# Side-chain replacements in a minibinder against an Hpt domain-containing protein

The target was an Hpt domain-containing protein from Colwelliaceae.

Target sequence: MSKDQAQVLNKDVMINLIGNEPETIKQFEVDFIKQAHQAMKTIITQYNTNNFTEIKETAHFLKTSAHAIGAEQTAALLEKLEEISASHDKEKCKEYIILINNAIKQVYKVIIDEN

Starting minibinder sequence: MSLGKYFSKEEIKEFFKELDDMYDGLREKGGKPFEASEKEKPDYNAPHFILNRIEKYLKKKLK

Modelled complex:
């Protein structure tokens, strides 16, 4: 598995999982954005309350969803946030939360432009 | 940009607005989110949320 180019949204991932079903794939991509909306609000709150174990758990759950839809850049950043949360590096946690929010916006723009 | 220890009130307000705008954009632009009926509210905190929904879809498709 090459890590040379993590993609914003690798369309082959969903095609390989469920077949070339563009309307159904779009529904799962939309479900991911809805999950991310709630997860990022949760992570920001957990960060300000110093709940690093909970940040790690929330990031892990969102990471598995990001992988499933092919959001590879988002998944890589969430994996880093898991590691950073486990080490209680608060300054890096804040930096990666910001980076992840931007990566999710990129996924959203791709999904919206698929119409 | 300050890397203070916490997200400030203003930073939180901006993040939540960006997140809400994305969510509302799905609804307003005619994108049709995956529609479980209103009786089947998604548990967005469930482990493997998307994979479990994919598995359920595939089982129904095979029947």
């Amino acid at each position: 598995m090459s890590k040379d180019q993590a993609q914003v949204l690798n369309k082959d991932v969903m095609i390989n999982l469920i077949g070339n079903e563009p309307e159904t794939i779009k529904q799962f991509e939309v479900d991911f954005i809805k999950q991310a909306h709630q997860a990022m609000k949760t992570i920001i709150t957990q960060y300000n309350t110093n709940n690093f174990t909970e940040i790690k758990e929330t990031a892990h759950f969102l990471k598995t969803s990001a992988h499933a839809i092919g959001a590879e850049q988002t998944a890589a950043l969430l994996e880093k946030l898991e590691e950073i949360s486990a080490s209680h590096d608060k300054e890096k946690c804040k930096e990666y939360i910001i980076l992840i929010n931007n990566a999710i916006k990129q996924v959203y723009k791709v999904i919206i432009d698929e119409n | 940009m300050s890397l203070g220890k916490y997200f400030s009130k203003e930073e939180i307000k901006e993040f939540f607005k960006e997140l809400d705008d994305m969510y509302d954009g799905l609804r307003e632009k005619g994108g049709k989110p995956f529609e479980a009926s209103e009786k089947e509210k998604p548990d967005y905190n469930a482990p493997h949320f998307i994979l479990n929904r994919i598995e359920k879809y595939l089982k129904k498709k095979l029947k």

All structures and binding outcomes here were computed from predicted complexes, and none was measured.

## Round 1: Phenylalanine in place of Pro33

Pro33, in the binder's second helix, only grazed target Lys34. In simulations of the complex, the phenylalanine variant was predicted to bind more favorably than the starting design, and it became the current lead.

The new ring lay against target Glu23, Lys26, Gln27 and Val30, and the residue's backbone hydrogen-bonded to Gln27. Among other shifts, binder Lys32 gained a salt bridge to target Glu23. A larger side chain probably helped by covering the valine and the aliphatic stems of its polar neighbors.

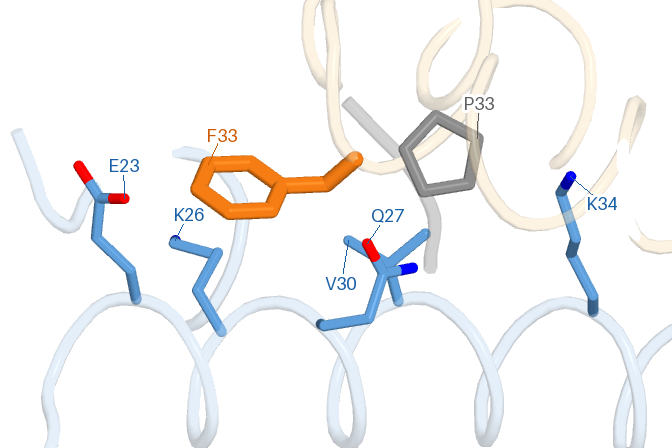
Phenylalanine (orange) in place of Pro33 (gray), with target Glu23, Lys26, Gln27, Val30 and Lys34 in blue. Throughout, dashed lines are the polar contacts of just the one model drawn; a bond that most other predictions lack is treated as absent in the text.

## Round 2: Glycine in place of His48

His48 sat in a binder loop and brushed target Thr64. Grafting glycine onto the current lead left its predicted grip about the same, and the replacement was dropped.

Glycine also only brushed Thr64, while binder Ser37 gained contact with target Lys34. The imidazole had apparently contributed little.

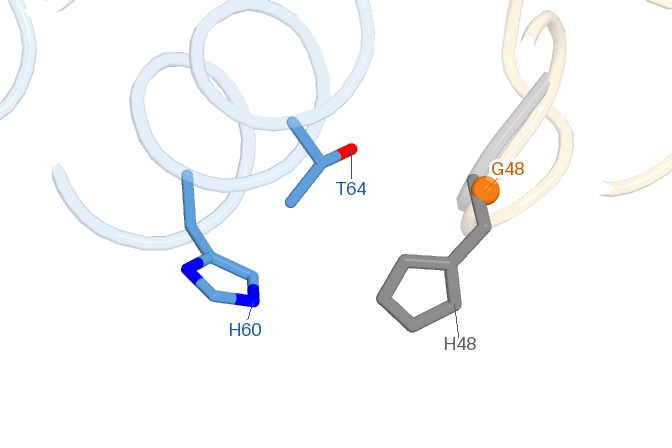
Glycine in place of His48, with target His60 and Thr64.

## Round 3: Leucine in place of Gly30

Gly30, in the loop after the binder's first helix, had no consistent contact with the target. In a word, the prediction for leucine was better, and this variant became the current lead.

Leucine reached target Lys26, Val30 and Ile112. Elsewhere, binder Leu26 and Tyr44 gained interactions with target Lys34, and binder Tyr57 with target Phe28. The likely benefit was a nonpolar side chain covering surface that glycine had left open.

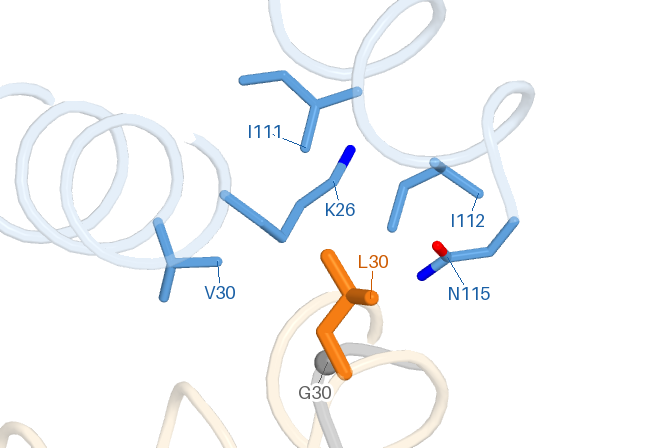
Leucine in place of Gly30, with target Lys26, Val30, Ile111, Ile112 and Asn115.

## Round 4: Serine in place of Leu3

Leu3, in the binder's N-terminal loop, made only glancing contact with target Glu91, Lys94 and Glu95. Against the current lead, the serine variant roughly tied on predicted affinity and was not kept.

Serine just skimmed target Lys94. The position seemed too peripheral for the loss of a hydrophobic group to matter.

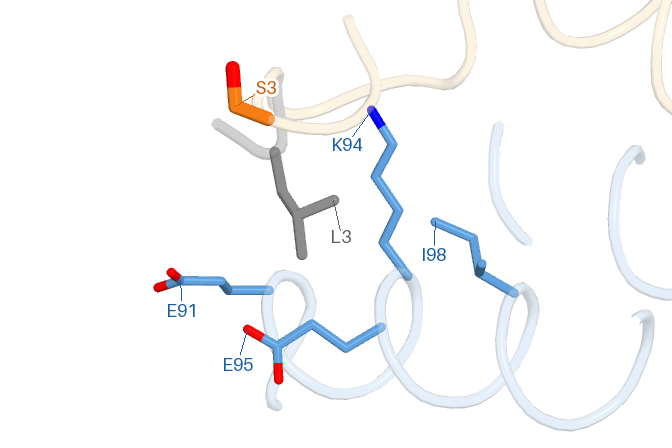
Serine in place of Leu3, with target Glu91, Lys94, Glu95 and Ile98.

## Round 5: Glutamine in place of both Phe34 and Tyr44

Phe34, in the binder's second helix, rested on target Lys34 and made a backbone hydrogen bond to it. Binder loop residue Tyr44 hydrogen-bonded to the same lysine and lay against it and target Gln35. With the two glutamines, the modelled hold on the target loosened, so both aromatics stayed.

Binder Gln34 only grazed target Val30, and binder Gln44 touched the lysine without a hydrogen bond. Binder Leu26 and Glu38 also lost their interactions with that lysine. The rings may have enclosed its long side chain better than flexible amides could, but the cost could not be assigned to either replacement alone.

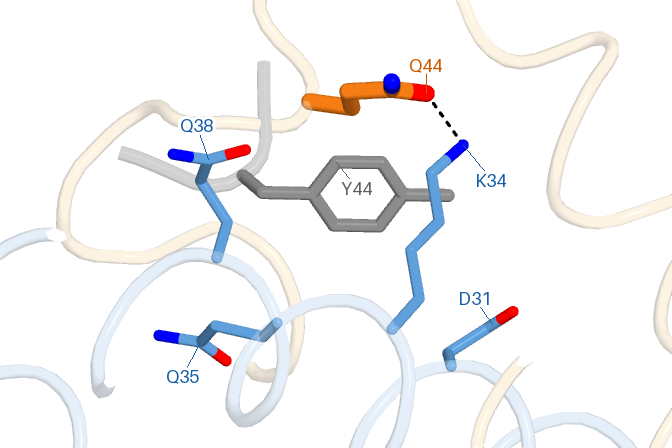
Glutamine in place of Tyr44, with target Asp31, Lys34, Gln35 and Gln38.

## Round 6: Isoleucine in place of Phe15, alanine in place of Asn45

Phe15, in the binder's first helix, contacted target Ile44, Ile98 and Asn101, while binder loop residue Asn45 hydrogen-bonded to target Gln38. The computed verdict on this double replacement: stabilizing for binding. Both changes entered the current lead.

Isoleucine retained only the contact with target Ile44, and alanine lightly brushed target Gln38 and Phe61. These sparser contacts did not explain the gain, and neither replacement was tested alone.

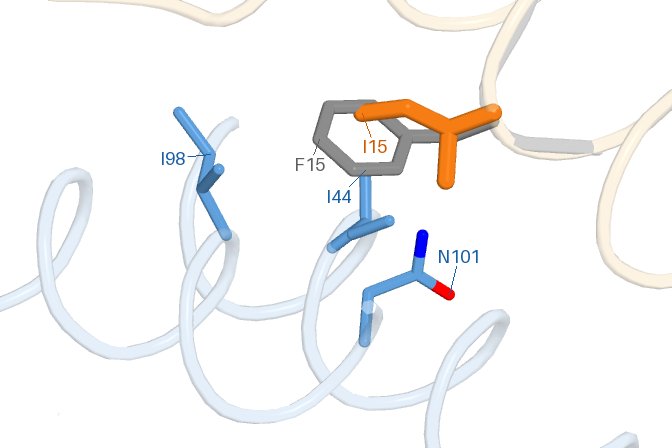
Isoleucine in place of Phe15, with target Ile44, Ile98 and Asn101.

## Round 7: Methionine in place of Leu30

In the current lead, Leu30 lay against target Lys26, Val30, Ile112 and Asn115. The methionine variant was predicted to bind about as favorably, and leucine was retained.

Methionine kept target Lys26 and Val30 but gave up the other two, and binder Lys61 lost its hydrogen bond to the backbone of target Ile18. The tie suggested that covering the lysine and valine was the useful part, which either nonpolar side chain could do.

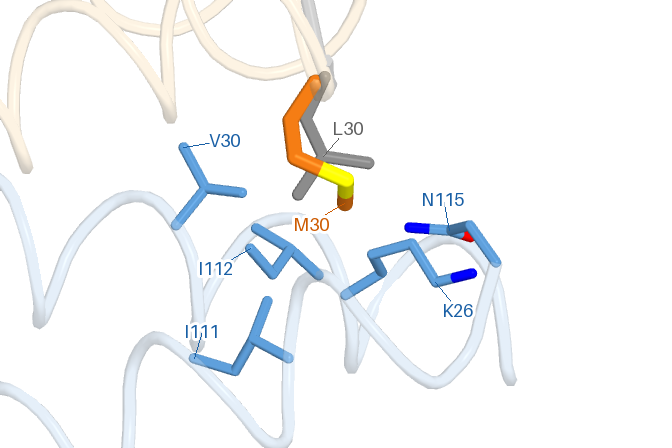
Methionine in place of Leu30, with target Lys26, Val30, Ile111, Ile112 and Asn115.

## Round 8: Valine in place of Pro47

Pro47, in the loop before the binder's third helix, sat against target Phe61. Grafting valine onto the current lead loosened its predicted grip, and proline stayed.

Valine still met Phe61. Binder Lys61 lost its hydrogen bond to target Ile18, but that had cost nothing evident in round 7, so the contacts left the result unexplained. Proline's restricted backbone may have helped hold the loop in shape.

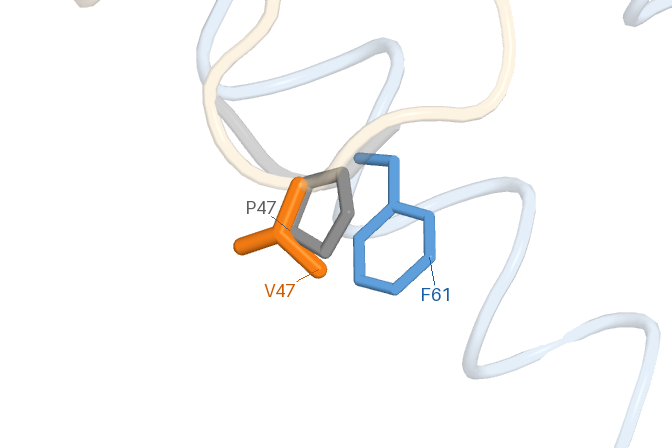
Valine in place of Pro47, with target Phe61.

## Round 9: Phenylalanine in place of Ile54

Ile54, in the binder's third helix, nestled against target Met14 and Phe28. The one-word summary of the prediction was worse, and the current lead stood.

The ring kept target Phe28 and exchanged Met14 for Leu17 and Ile18. Nearby, binder Ile50 lost its backbone hydrogen bond to target Ser65 and its contact with target Ala68. Although this patch was hydrophobic, the bulkier ring probably fitted it poorly and disturbed the seating of the helix.

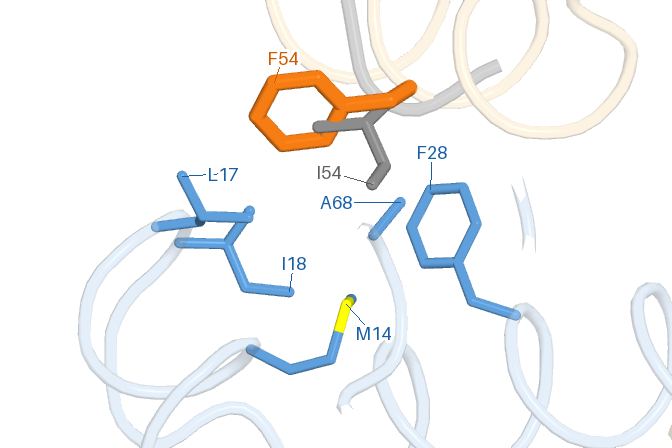
Phenylalanine in place of Ile54, with target Met14, Leu17, Ile18, Phe28 and Ala68.

## Round 10: Tyrosine in place of both Leu3 and Phe33

Binder Leu3 now had no lasting target contact, while binder Phe33 covered target Glu23, Lys26, Gln27 and Val30. The double variant about matched the current lead on predicted affinity and was set aside.

Binder Tyr3 found no stable partner. Binder Tyr33 preserved the phenylalanine's contacts and added a hydrogen bond to target Glu23. That bond brought no evident benefit, perhaps because it merely replaced bonds to water.

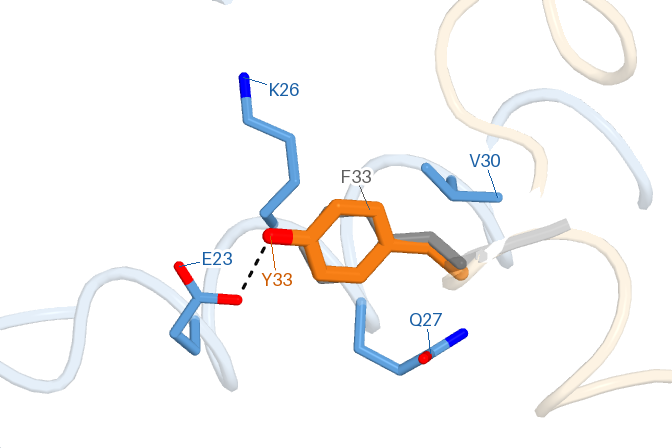
Tyrosine in place of Phe33, with target Glu23, Lys26, Gln27 and Val30.

## Round 11: Alanine in place of Phe33

Binder Phe33 spanned the target helix from Glu23 to Val30, with a backbone hydrogen bond to Gln27. With alanine there, the binder's computed hold weakened, and phenylalanine was kept.

Alanine reached only target Val30. The backbone bond disappeared, as did a hydrogen bond from binder Ser37 to target Gln27, although that serine gained one to target Lys34. The result suggested that the gain in round 1 had needed side-chain bulk, beyond the removal of proline.

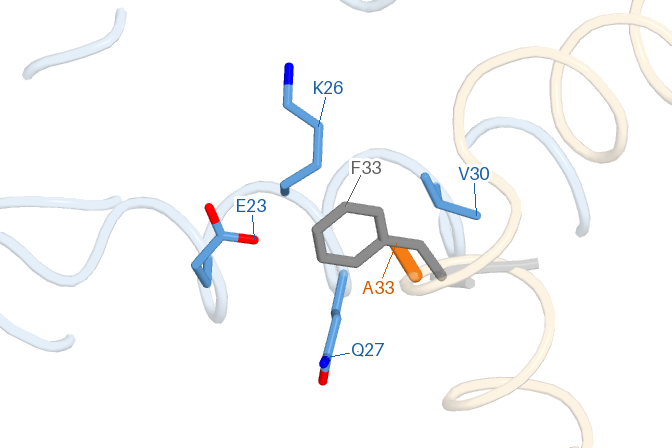
Alanine in place of Phe33, with target Glu23, Lys26, Gln27 and Val30.

## Round 12: Threonine in place of Glu11

Glu11, in the binder's first helix, formed a salt bridge with target Lys94. The predicted verdict on threonine: neutral for binding. The current lead was unchanged.

Threonine made no persistent target contact, while neighboring binder Ile12 picked up target Ile44. Either that packing compensated or the salt bridge was worth little, as is common for ion pairs exposed to water.

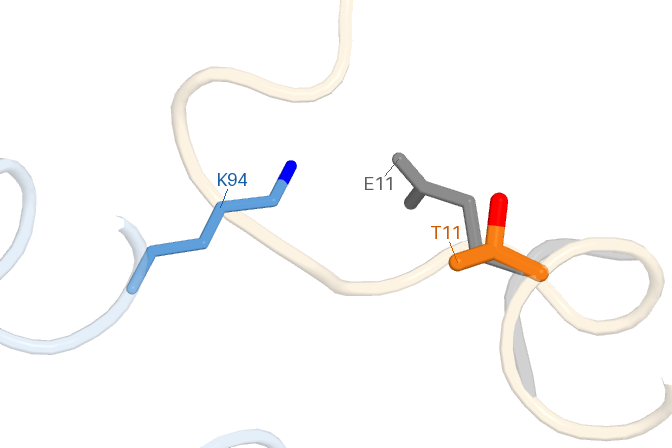
Threonine in place of Glu11, with target Lys94.

## Round 13: Glutamine in place of Glu38, methionine in place of Ile50

Glu38, in the binder's second helix, made a salt bridge to target Lys34. Ile50, in its third, touched target Asp31, Phe32, Ser65 and Ala68. In the simulated complex, the variant was predicted to bind about as well as the current lead, and neither replacement was carried forward.

Glutamine traded the salt bridge for a hydrogen bond. Methionine additionally reached target Phe28 and Ile69 but lost the backbone hydrogen bond to Ser65, and the binder's first helix shed some packing. Gains and losses may have cancelled, though the pairing hid the individual effects.

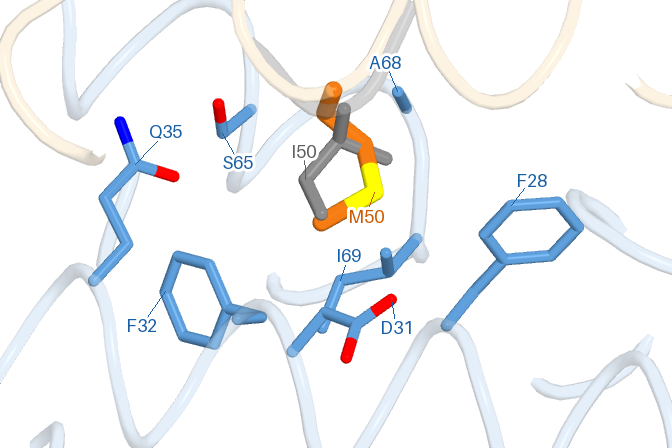
Methionine in place of Ile50, with target Phe28, Asp31, Phe32, Ser65, Ala68 and Ile69.

## Round 14: Alanine in place of Lys5

Lys5, in the binder's N-terminal loop, hydrogen-bonded through its backbone to target Tyr47. Putting alanine into the current lead left the modelled grip essentially unchanged, and lysine stayed.

Alanine made the same bond. An interaction carried by the main chain presumably had little need of the lysine's length or charge.

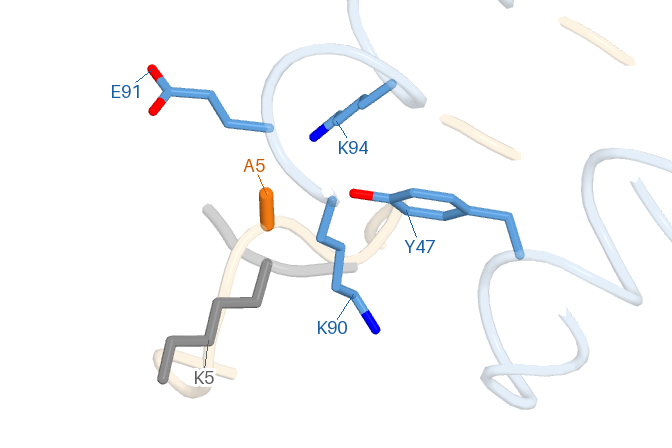
Alanine in place of Lys5, with target Tyr47, Lys90, Glu91 and Lys94.

## Round 15: Serine in place of Glu18

Glu18, in the binder's first helix, had a hydrogen bond to target Asn101 and a salt bridge to target Lys105. On computed affinity, the serine variant drew about level with the current lead and was not adopted.

Serine hydrogen-bonded to target Lys105, which also gained contact with binder Met22. A small polar group seemed sufficient here, even without a charge.

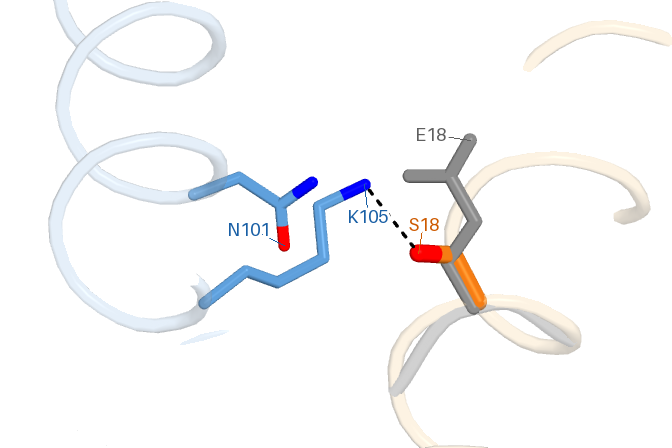
Serine in place of Glu18, with target Asn101 and Lys105.

## Round 16: Leucine in place of Phe33

The ring of binder Phe33 rested on target Glu23, Lys26, Gln27 and Val30. With leucine, the predicted hold was much the same, and phenylalanine remained.

Leucine kept target Lys26, Gln27 and Val30, along with the backbone hydrogen bond. Target Glu23 lost both this contact and its salt bridge to binder Lys32. Taken with the tyrosine and alanine results, this pointed to a need for hydrophobic bulk, with aromaticity optional.

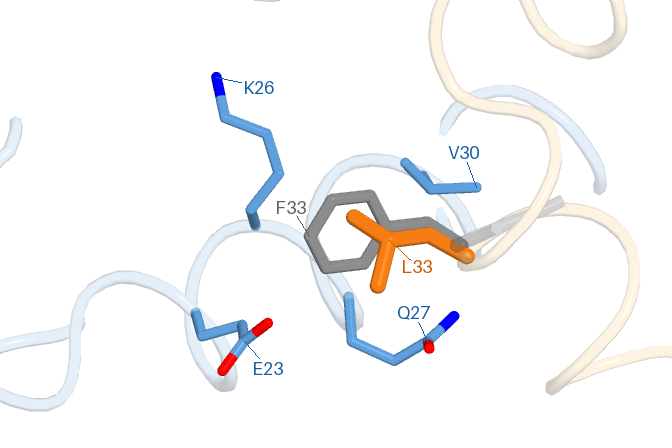
Leucine in place of Phe33, with target Glu23, Lys26, Gln27 and Val30.

## Round 17: Alanine in place of Glu11

Binder Glu11 was still paired with target Lys94. Summed up in a word, the prediction for alanine was neutral, and the current lead stood.

Alanine had no regular target contact, and binder Leu19 and Met22 lost contact with target Lys41 and His37, respectively. With no new packing to compensate this time, the salt bridge looked dispensable.

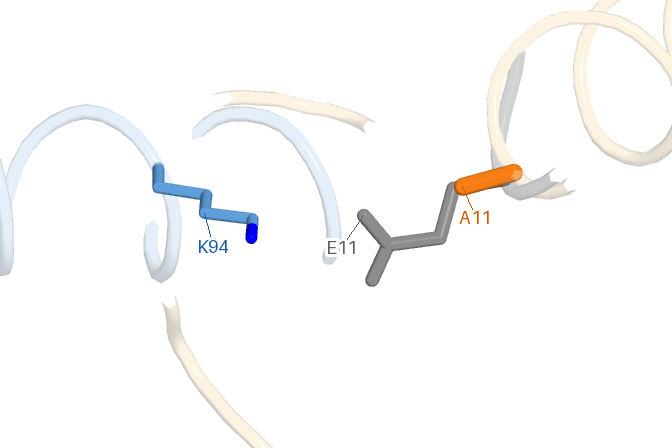
Alanine in place of Glu11, with target Lys94.

## The final design

The best design was the lead from round 6, with isoleucine in place of Phe15, leucine in place of Gly30, phenylalanine in place of Pro33 and alanine in place of Asn45. It was predicted to bind far better than the starting design, and its interface was modelled with confidence.

Final sequence: MSLGKYFSKEEIKEIFKELDDMYDGLREKLGKFFEASEKEKPDYAAPHFILNRIEKYLKKKLK

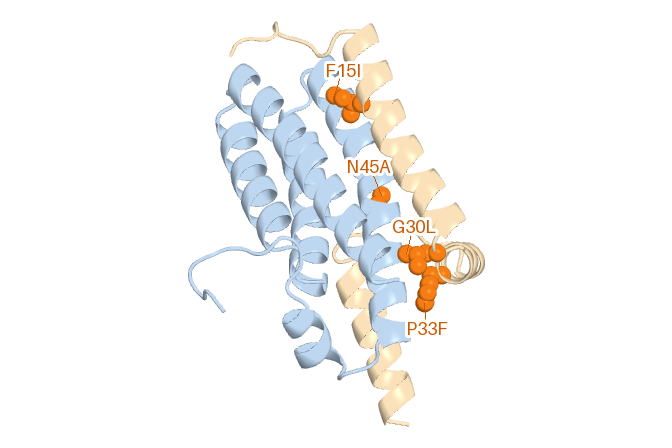
The final complex, with the target in pale blue, the binder in pale orange and the side chains that differ from the start as orange spheres.

## What this target wants from a binder

The predictions favored sizeable hydrophobic side chains over the target surface around Lys26, Gln27 and Val30: leucine or methionine at binder position 30, and phenylalanine, tyrosine or leucine at 33. They also favored keeping the binder's Phe34 and Tyr44 together at target Lys34, its Pro47 against target Phe61, and its Ile54 against target Met14 and Phe28. Binder Ile15 and Ala45 were favored as a pair, for unclear reasons.

Other contacts in the modelled interface went untested. Binder Phe7 lay against target Ile44, Tyr47, Ile97 and Ile98, binder Met22 and Leu26 against target Ile33 and Tyr108, and binder Asp20 and Arg53 formed salt bridges with target Lys41 and Asp31, respectively.

The predictions argued against a small residue at binder position 33, glycine at 30, valine at 47, phenylalanine at 54, and glutamines at 34 and 44 together. They were indifferent to the replacements tried at 3, 5, 11, 18 and 48, and to the paired change at 38 and 50. Overall, they favored well-fitted nonpolar packing and responded little to the individual salt bridges that were probed.